Binder design against a DUF4417 domain-containing protein

The target is a DUF4417 domain-containing protein from the Terrabacteria group: MHFYEFDYLFERVWRDPRRYLPILRRFNGVILPDFSVYRDMPLVMQLWNIYRSRAIGFWLQANGVEVIVNVRWGDRRTYRVCCDGAPKGGVIAVGTVGAVQSTEDRLFFAEGLAVVVRRLDPKAIVVYGSAPEEIFGRYREAGIEIVQFASETSCAHGEVA

The starting design is a 74-residue minibinder: MKRRYRLQARDPKRFLKRAVEILEEDDDDDNEENVKMFLELAKEFQDDASDDLKDLLKDQFSDEDAVEFFDKFQ

Predicted starting complex, target first:
């Protein structure tokens, strides 16, 4: 189970997280919301949307929900903070939907991912969307478990699954 | 997830302070306006969030740098 299946609920969870808590507690490994962060949006909005995902995740975990932190970044200015609130040496999630379509997009995605892997040293990366070998292959060869989910039908393990 | 890994979101302490620092260090001519916008978004969160969420995140809103910038919107 992951928030991708609840995409239209991201803003609702933000405004009333306690309403959704009983439902979310039923799932093992809820992937945190992937609020949109594009490298061409204003820096202030990039920072805000990264923060919101982390704040919700910390709150959910404090209230008994097992979460997988989704790491998202914008342009290079956000690299200083994009790992705040994410675990070191554990499991993180990244999303590639709409982020790896062009060669230029893949280059920017790979640059940010390298920063994230260096800082967090993850044991596993959950990828929702495509996992191009040119981006993820070296991490798999380095012993990082790469777990790919298709964009529309992927589920983390949970009661419904 | 076949294996159990430590699934842990960590407290994003000082995120707001670091975000303001990033906005202030940016060479954008609209630097001051961008900081105001970020703090207005954070204030709207503080005004609209449930008490449980506010209590958990209070350290981030009580950071002296962030509080100083909040006062600019009063």

Nothing here is measured in the laboratory; all structures and binding effects are computational predictions.

Trial 1. We begin with F15E+F38Y. Binder F15 rests against target L47, I50, Y51, V81 and D84, and F38 against target V44, L47 and W48. The pair is predicted to impair binding, so the starting design remains the incumbent. No reliable pose emerges. Burying a carboxylate beside target D84 could be costly, as could the added hydroxyl.

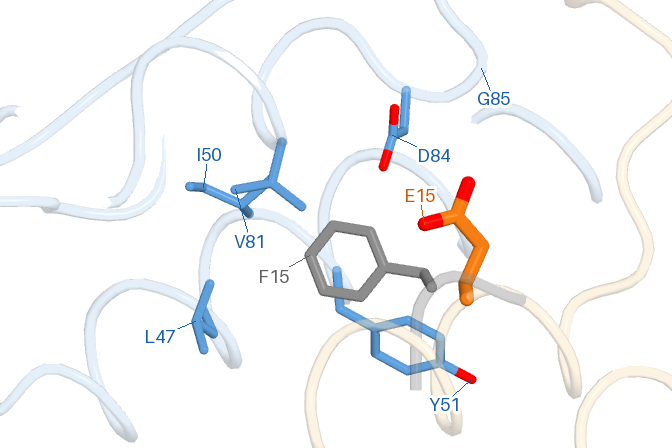
F15E among target L47, I50, Y51, V81 and D84, with the old side chain gray, the new one orange and target residues blue. Only one of the repeated predictions is pictured each time, with dashes for its possible hydrogen bonds; the description keeps to bonds found in a majority of the models.

Trial 2. Next comes R18T+F45L. Binder R18 forms a salt bridge with target D84 and a hydrogen bond to the R80 backbone; F45 touches target W14 and W48. Predicted affinity is about the same, and the incumbent stays. Threonine lies against target R80 and V81, while leucine keeps both tryptophans and adds Y51. The salt bridge appears dispensable.

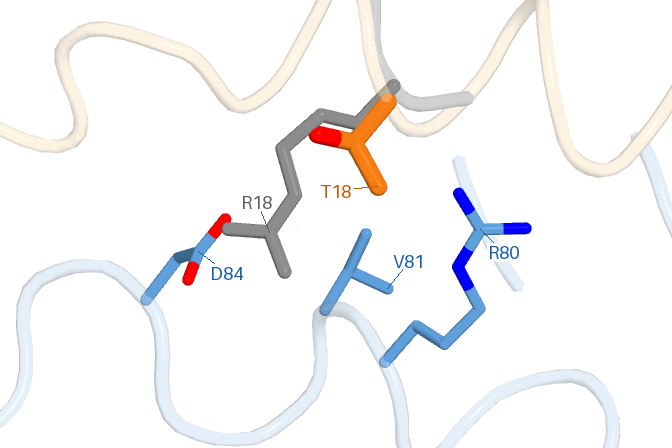
R18T beside target R80, V81 and D84.

Trial 3. L7K+F15Y alters a loop leucine touching target V91 and the phenylalanine beside target Y51. This is predicted to be harmless, but is not adopted. Lysine hydrogen-bonds to the backbone of target K88. Tyrosine retains most of the nonpolar contacts and bonds to the target's L47 backbone, which may compensate for burying its hydroxyl.

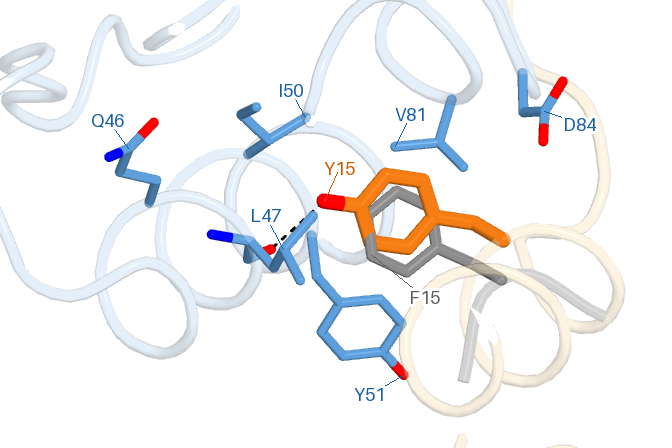
F15Y among target L47, I50, Y51, V81 and D84.

Trial 4. In R6I+L7E, both original residues lie by target V91, with R6 only grazing it. The modelled interface holds level, leaving the incumbent in place. Isoleucine finds no lasting partner and glutamate meets target P87, suggesting that the V91 contact matters little.

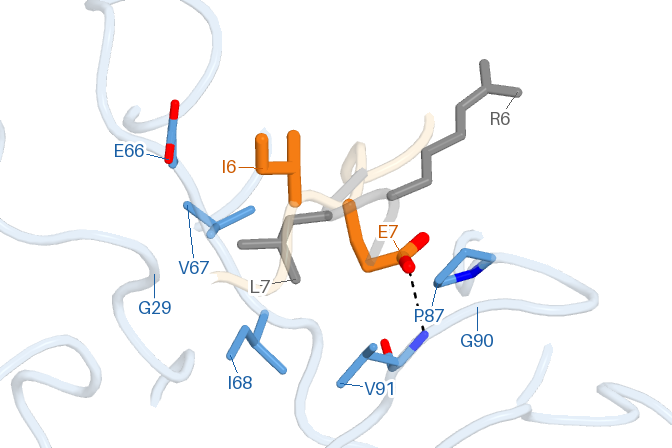
R6I+L7E near target P87, G90 and V91.

Trial 5. Now consider Q8M+A9N+D26L+F38L. Binder Q8 touches target Q61, and the A9 backbone hydrogen-bonds to it. D26 pairs with target R77, and F38 covers target V44, L47 and W48. Predicted affinity is lower, and the set is dropped. With no dependable pose, we cannot separate the removed charge and ring from the other changes.

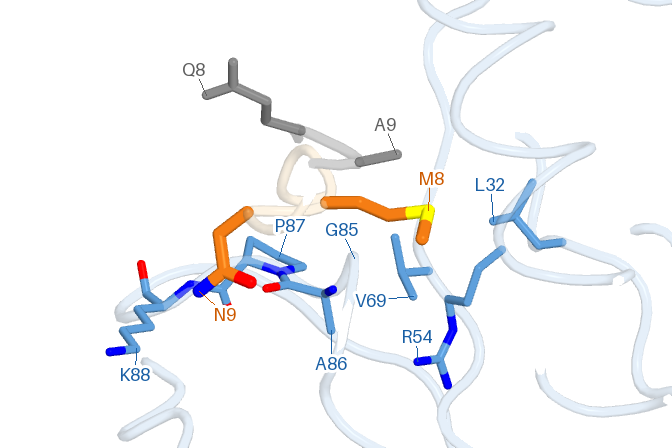
Q8M+A9N near target R54, G85 and A86, with the variant laid onto the earlier design's pose.

Trial 6. L7A+L57M changes the leucine on target V91 and another that brushes target Y51 and A55. Predicted binding is essentially unchanged, so neither is kept. Alanine touches target I68 and methionine settles against Y51. In this pose, binder position 7 seems indifferent to size and charge.

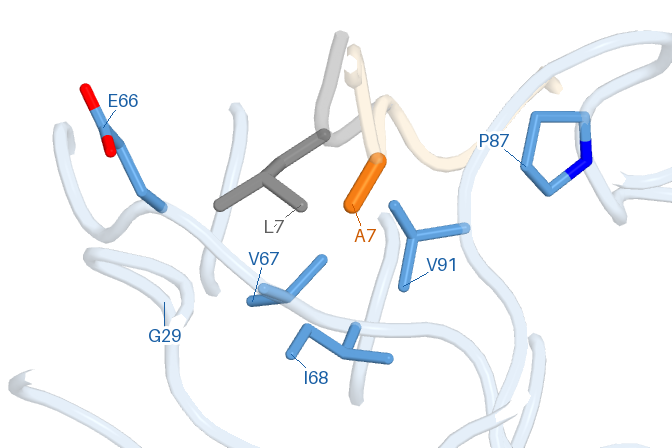
L7A near target I68, P87 and V91.

Trial 7. With L23Q+F38Y, we change two residues sharing target V44 and L47; L23 also touches target L43. The modelled interface deteriorates, and the incumbent stands. The variant has no trustworthy placement. Both changes bring polar groups to a greasy surface, where shedding water probably goes unrewarded.

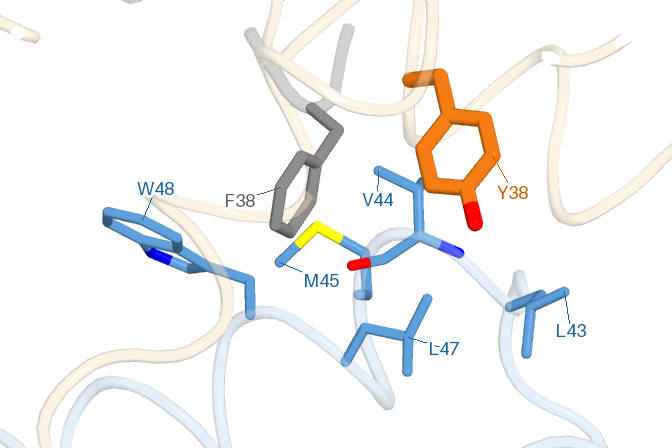
F38Y by target V44, L47 and W48, with the variant superimposed on the earlier design's pose.

Trial 8. Take M1Y+I22V+N34V. Binder M1 has no stable contact, I22 sits against target L47, R80 and V81, and N34 skims target V44. The combination is predicted to weaken binding and is discarded. Shortening I22 might leave a gap, but without a credible pose that remains a guess.

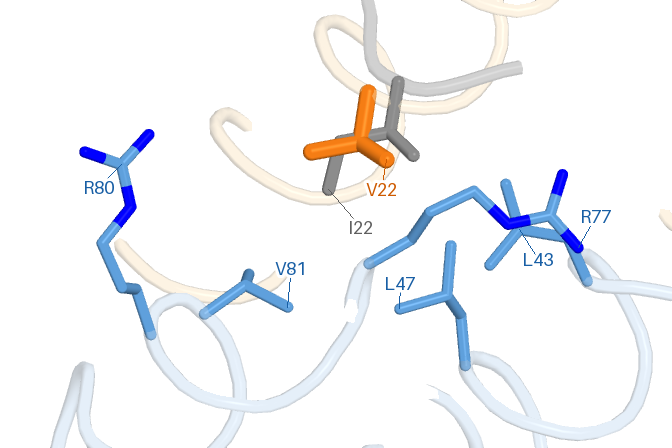
I22V among target L47, R80 and V81.

Trial 9. Q8N+F45L shortens the glutamine on target Q61 and replaces the ring on target W14 and W48. Together they are predicted to be harmful, and we keep the incumbent. No convincing pose results. Since F45L was tolerated in trial 2, suspicion falls on Q8N or the pairing.

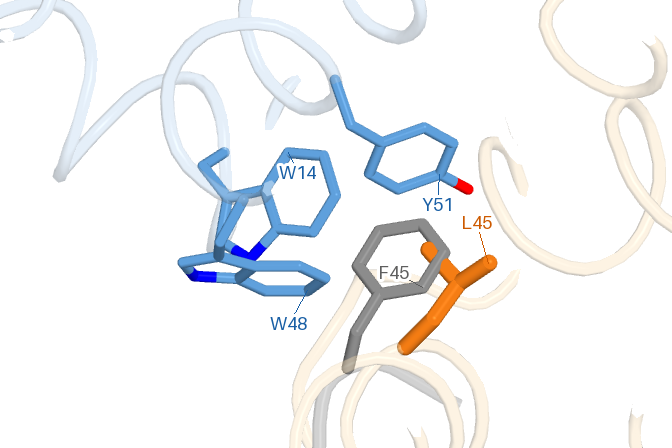
F45L beside target W14, W48 and Y51.

Trial 10. R3K+L7N changes an arginine with no regular partner and the leucine on target V91. Predicted affinity hardly moves, and the incumbent remains. Lysine just reaches target E66, and the binder backbone at positions 7 and 8 hydrogen-bonds to target Q61. Losing the salt bridge between binder E21 and target R80 may offset this.

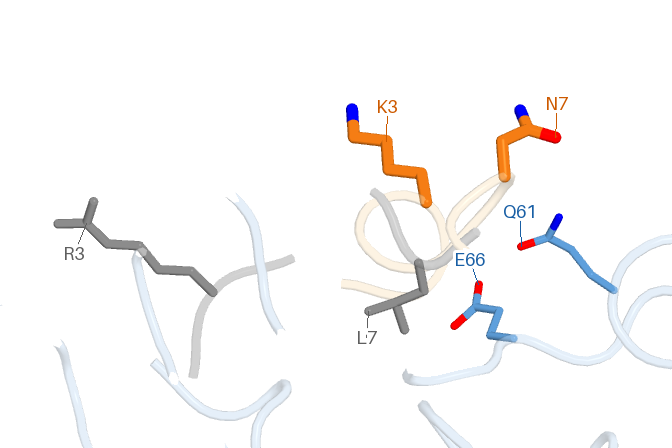
R3K+L7N near target Q61 and E66, with the old binder laid onto the new pose.

Trial 11. In M1V+A9N, M1 is largely free, while the A9 backbone bonds to target Q61. This pair is predicted to impair binding and is set aside. The pose is again uncertain. A9N also appeared in trial 5, so asparagine may fit poorly here, though it is never tested alone.

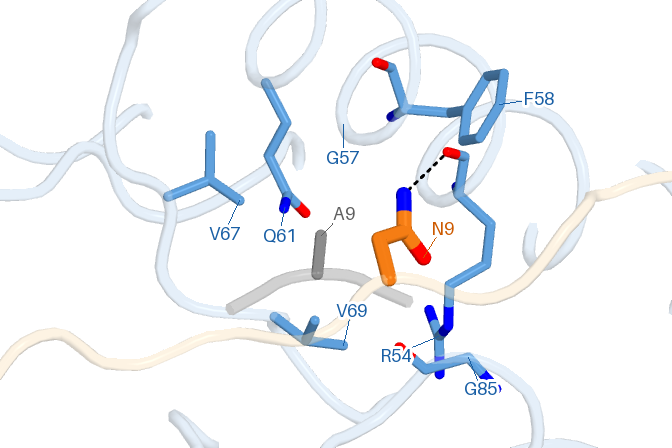
A9N near target G57, F58 and Q61.

Trial 12. R18T+L53M replaces the arginine paired with target D84 and a leucine on target W59. The modelled interface improves, making this the incumbent. Threonine again meets target R80 and V81, while methionine spans W14 and W59. Its flexible reach between two tryptophans is a plausible cause, given the neutral result with R18T in trial 2, but neither change is isolated.

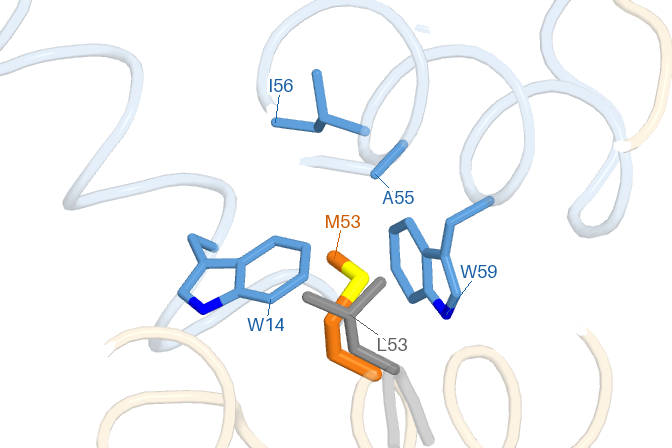
L53M beside target W14, A55, I56 and W59.

Trial 13. F38A+D52A removes the ring on target V44, L47 and W48, plus an aspartate that touches target W59 and pairs with target R18. Predicted binding weakens, so neither change survives. A38 scarcely reaches V44, A52 has no steady contact, and binder A42 leaves target W48. Lost packing and lost charge pairing could both contribute.

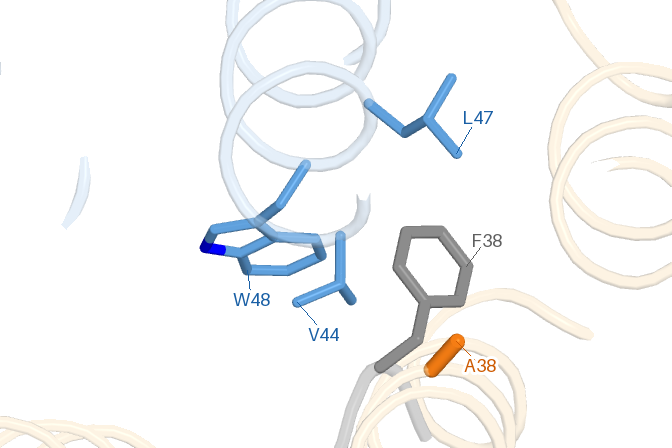
F38A facing target V44, L47 and W48.

Trial 14. We turn to D11V+M37L+S50P, whose original residues touch target F58, V44 and P17, respectively. Predicted affinity is higher, and all three enter the incumbent. Valine contacts target Y51, R54, A55 and F58; leucine stays on V44; proline meets W14, P17 and W59. Binder D52 also gains a hydrogen bond to target W59. Nonpolar side chains probably suit these aromatic surroundings better than aspartate and serine.

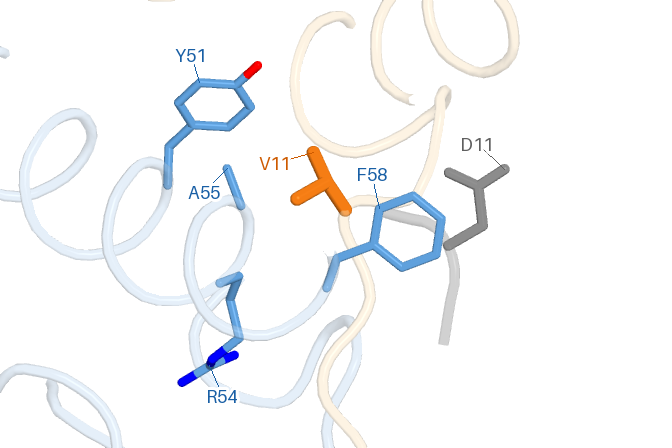
D11V by target Y51, R54, A55 and F58, with the old binder superimposed on the new pose.

Trial 15. P12M+F15I+L16F+L23M reworks the binder's first helix. P12 currently touches target D84; F15 touches I50, Y51, V81 and D84; L16 touches Y51; and L23 touches L43, V44 and L47. The set is predicted to strengthen binding and is carried forward. The pose shifts, placing M12 against target Y51, R54, A55 and F58, and I15 against Y51, R54, V81 and D84. F16 and M23 keep their predecessors' partners, while binder L7 gains target R54, G57 and Q61. The gain may reflect a better fit of the whole helix.

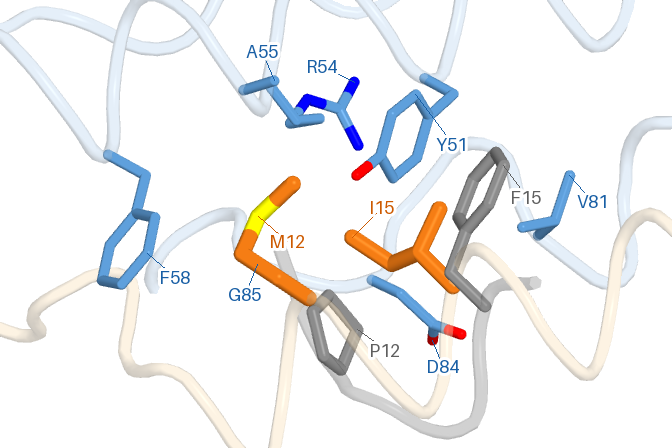
P12M+F15I among target Y51, R54, A55, F58, V81 and D84.

Trial 16. For Q8A+F73Y, binder Q8 now only brushes target F58, and F73 has no consistent target contact. The changes are predicted to be helpful and join the incumbent. Neither new side chain gains a partner, so their own contacts do not explain the result. Elsewhere, binder Y5 hydrogen-bonds to the target's A86 backbone, and A9 and Q60 meet target F58.

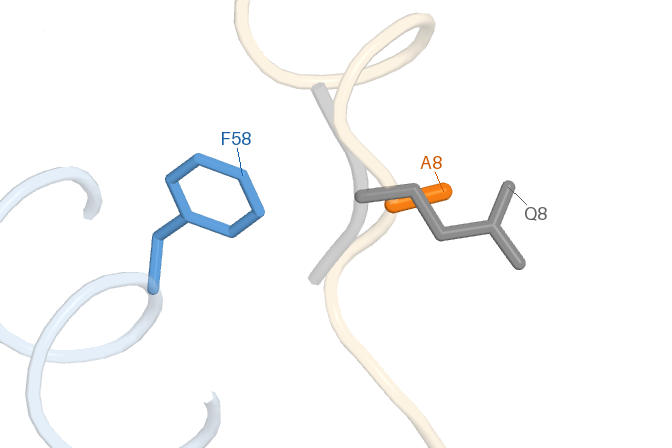
Q8A near target F58.

Trial 17. I15A+L57I changes the isoleucine on target R54, V81 and D84 and a leucine grazing target Y51. Predicted affinity is much lower, and the incumbent is retained. Alanine makes only glancing contacts, I57 has none that persist, and binder Y5 loses its hydrogen bonds to the target's G85 and A86 backbone. A cavity at position 15 is a likely cause, although L57I may contribute.

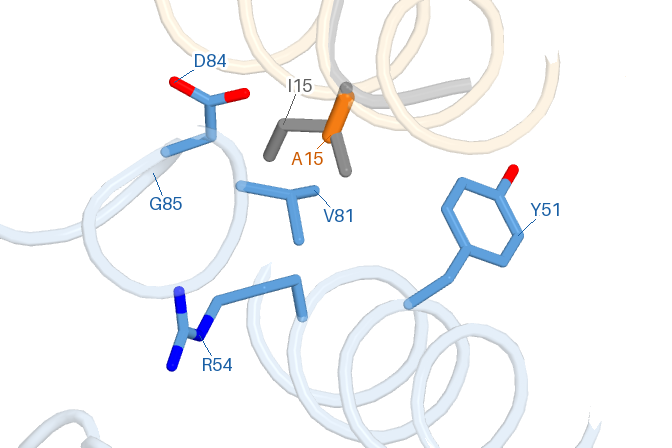
I15A facing target Y51, R54, V81 and D84.

The best design is therefore the one from trial 16, carrying R18T+L53M, D11V+M37L+S50P, P12M+F15I+L16F+L23M and Q8A+F73Y. It has a confidently modelled interface and is predicted to bind far better than the start.

Its sequence is: MKRRYRLAARVMKRIFKTAVEIMEEDDDDDNEENVKLFLELAKEFQDDAPDDMKDLLKDQFSDEDAVEFFDKYQ

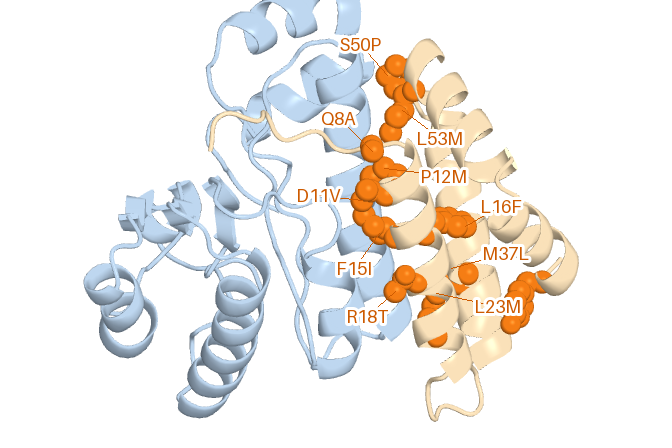
The whole final complex, with the target pale blue, the binder pale orange and side chains that differ from the start as orange spheres.

So what does this target want? The predictions favor broad nonpolar coverage of its helical surface. Binder M12, I15 and F16 supply substantial hydrophobic side chains around target Y51, R54, F58 and V81. Binder I22, M23, L37 and F38 cover target L43, V44, L47 and W48. Binder F45, P50 and M53 bring ring-shaped or flexible nonpolar groups to target W14, with the latter two also reaching W59.

Polar contacts complete the model: binder E21 and E25 pair with target R80, and D26 with R77, while binder Y5 bonds to the target's G85 and A86 backbone, and D52 to W59 and N63. Binder position 18 does not appear to need arginine.

Bearing in mind that every change came in combination, the predictions favor keeping phenylalanine at binder position 38 and isoleucine at 22, and avoiding charge or a tiny side chain at 15, glutamine at 23, and asparagine at 8 or 9.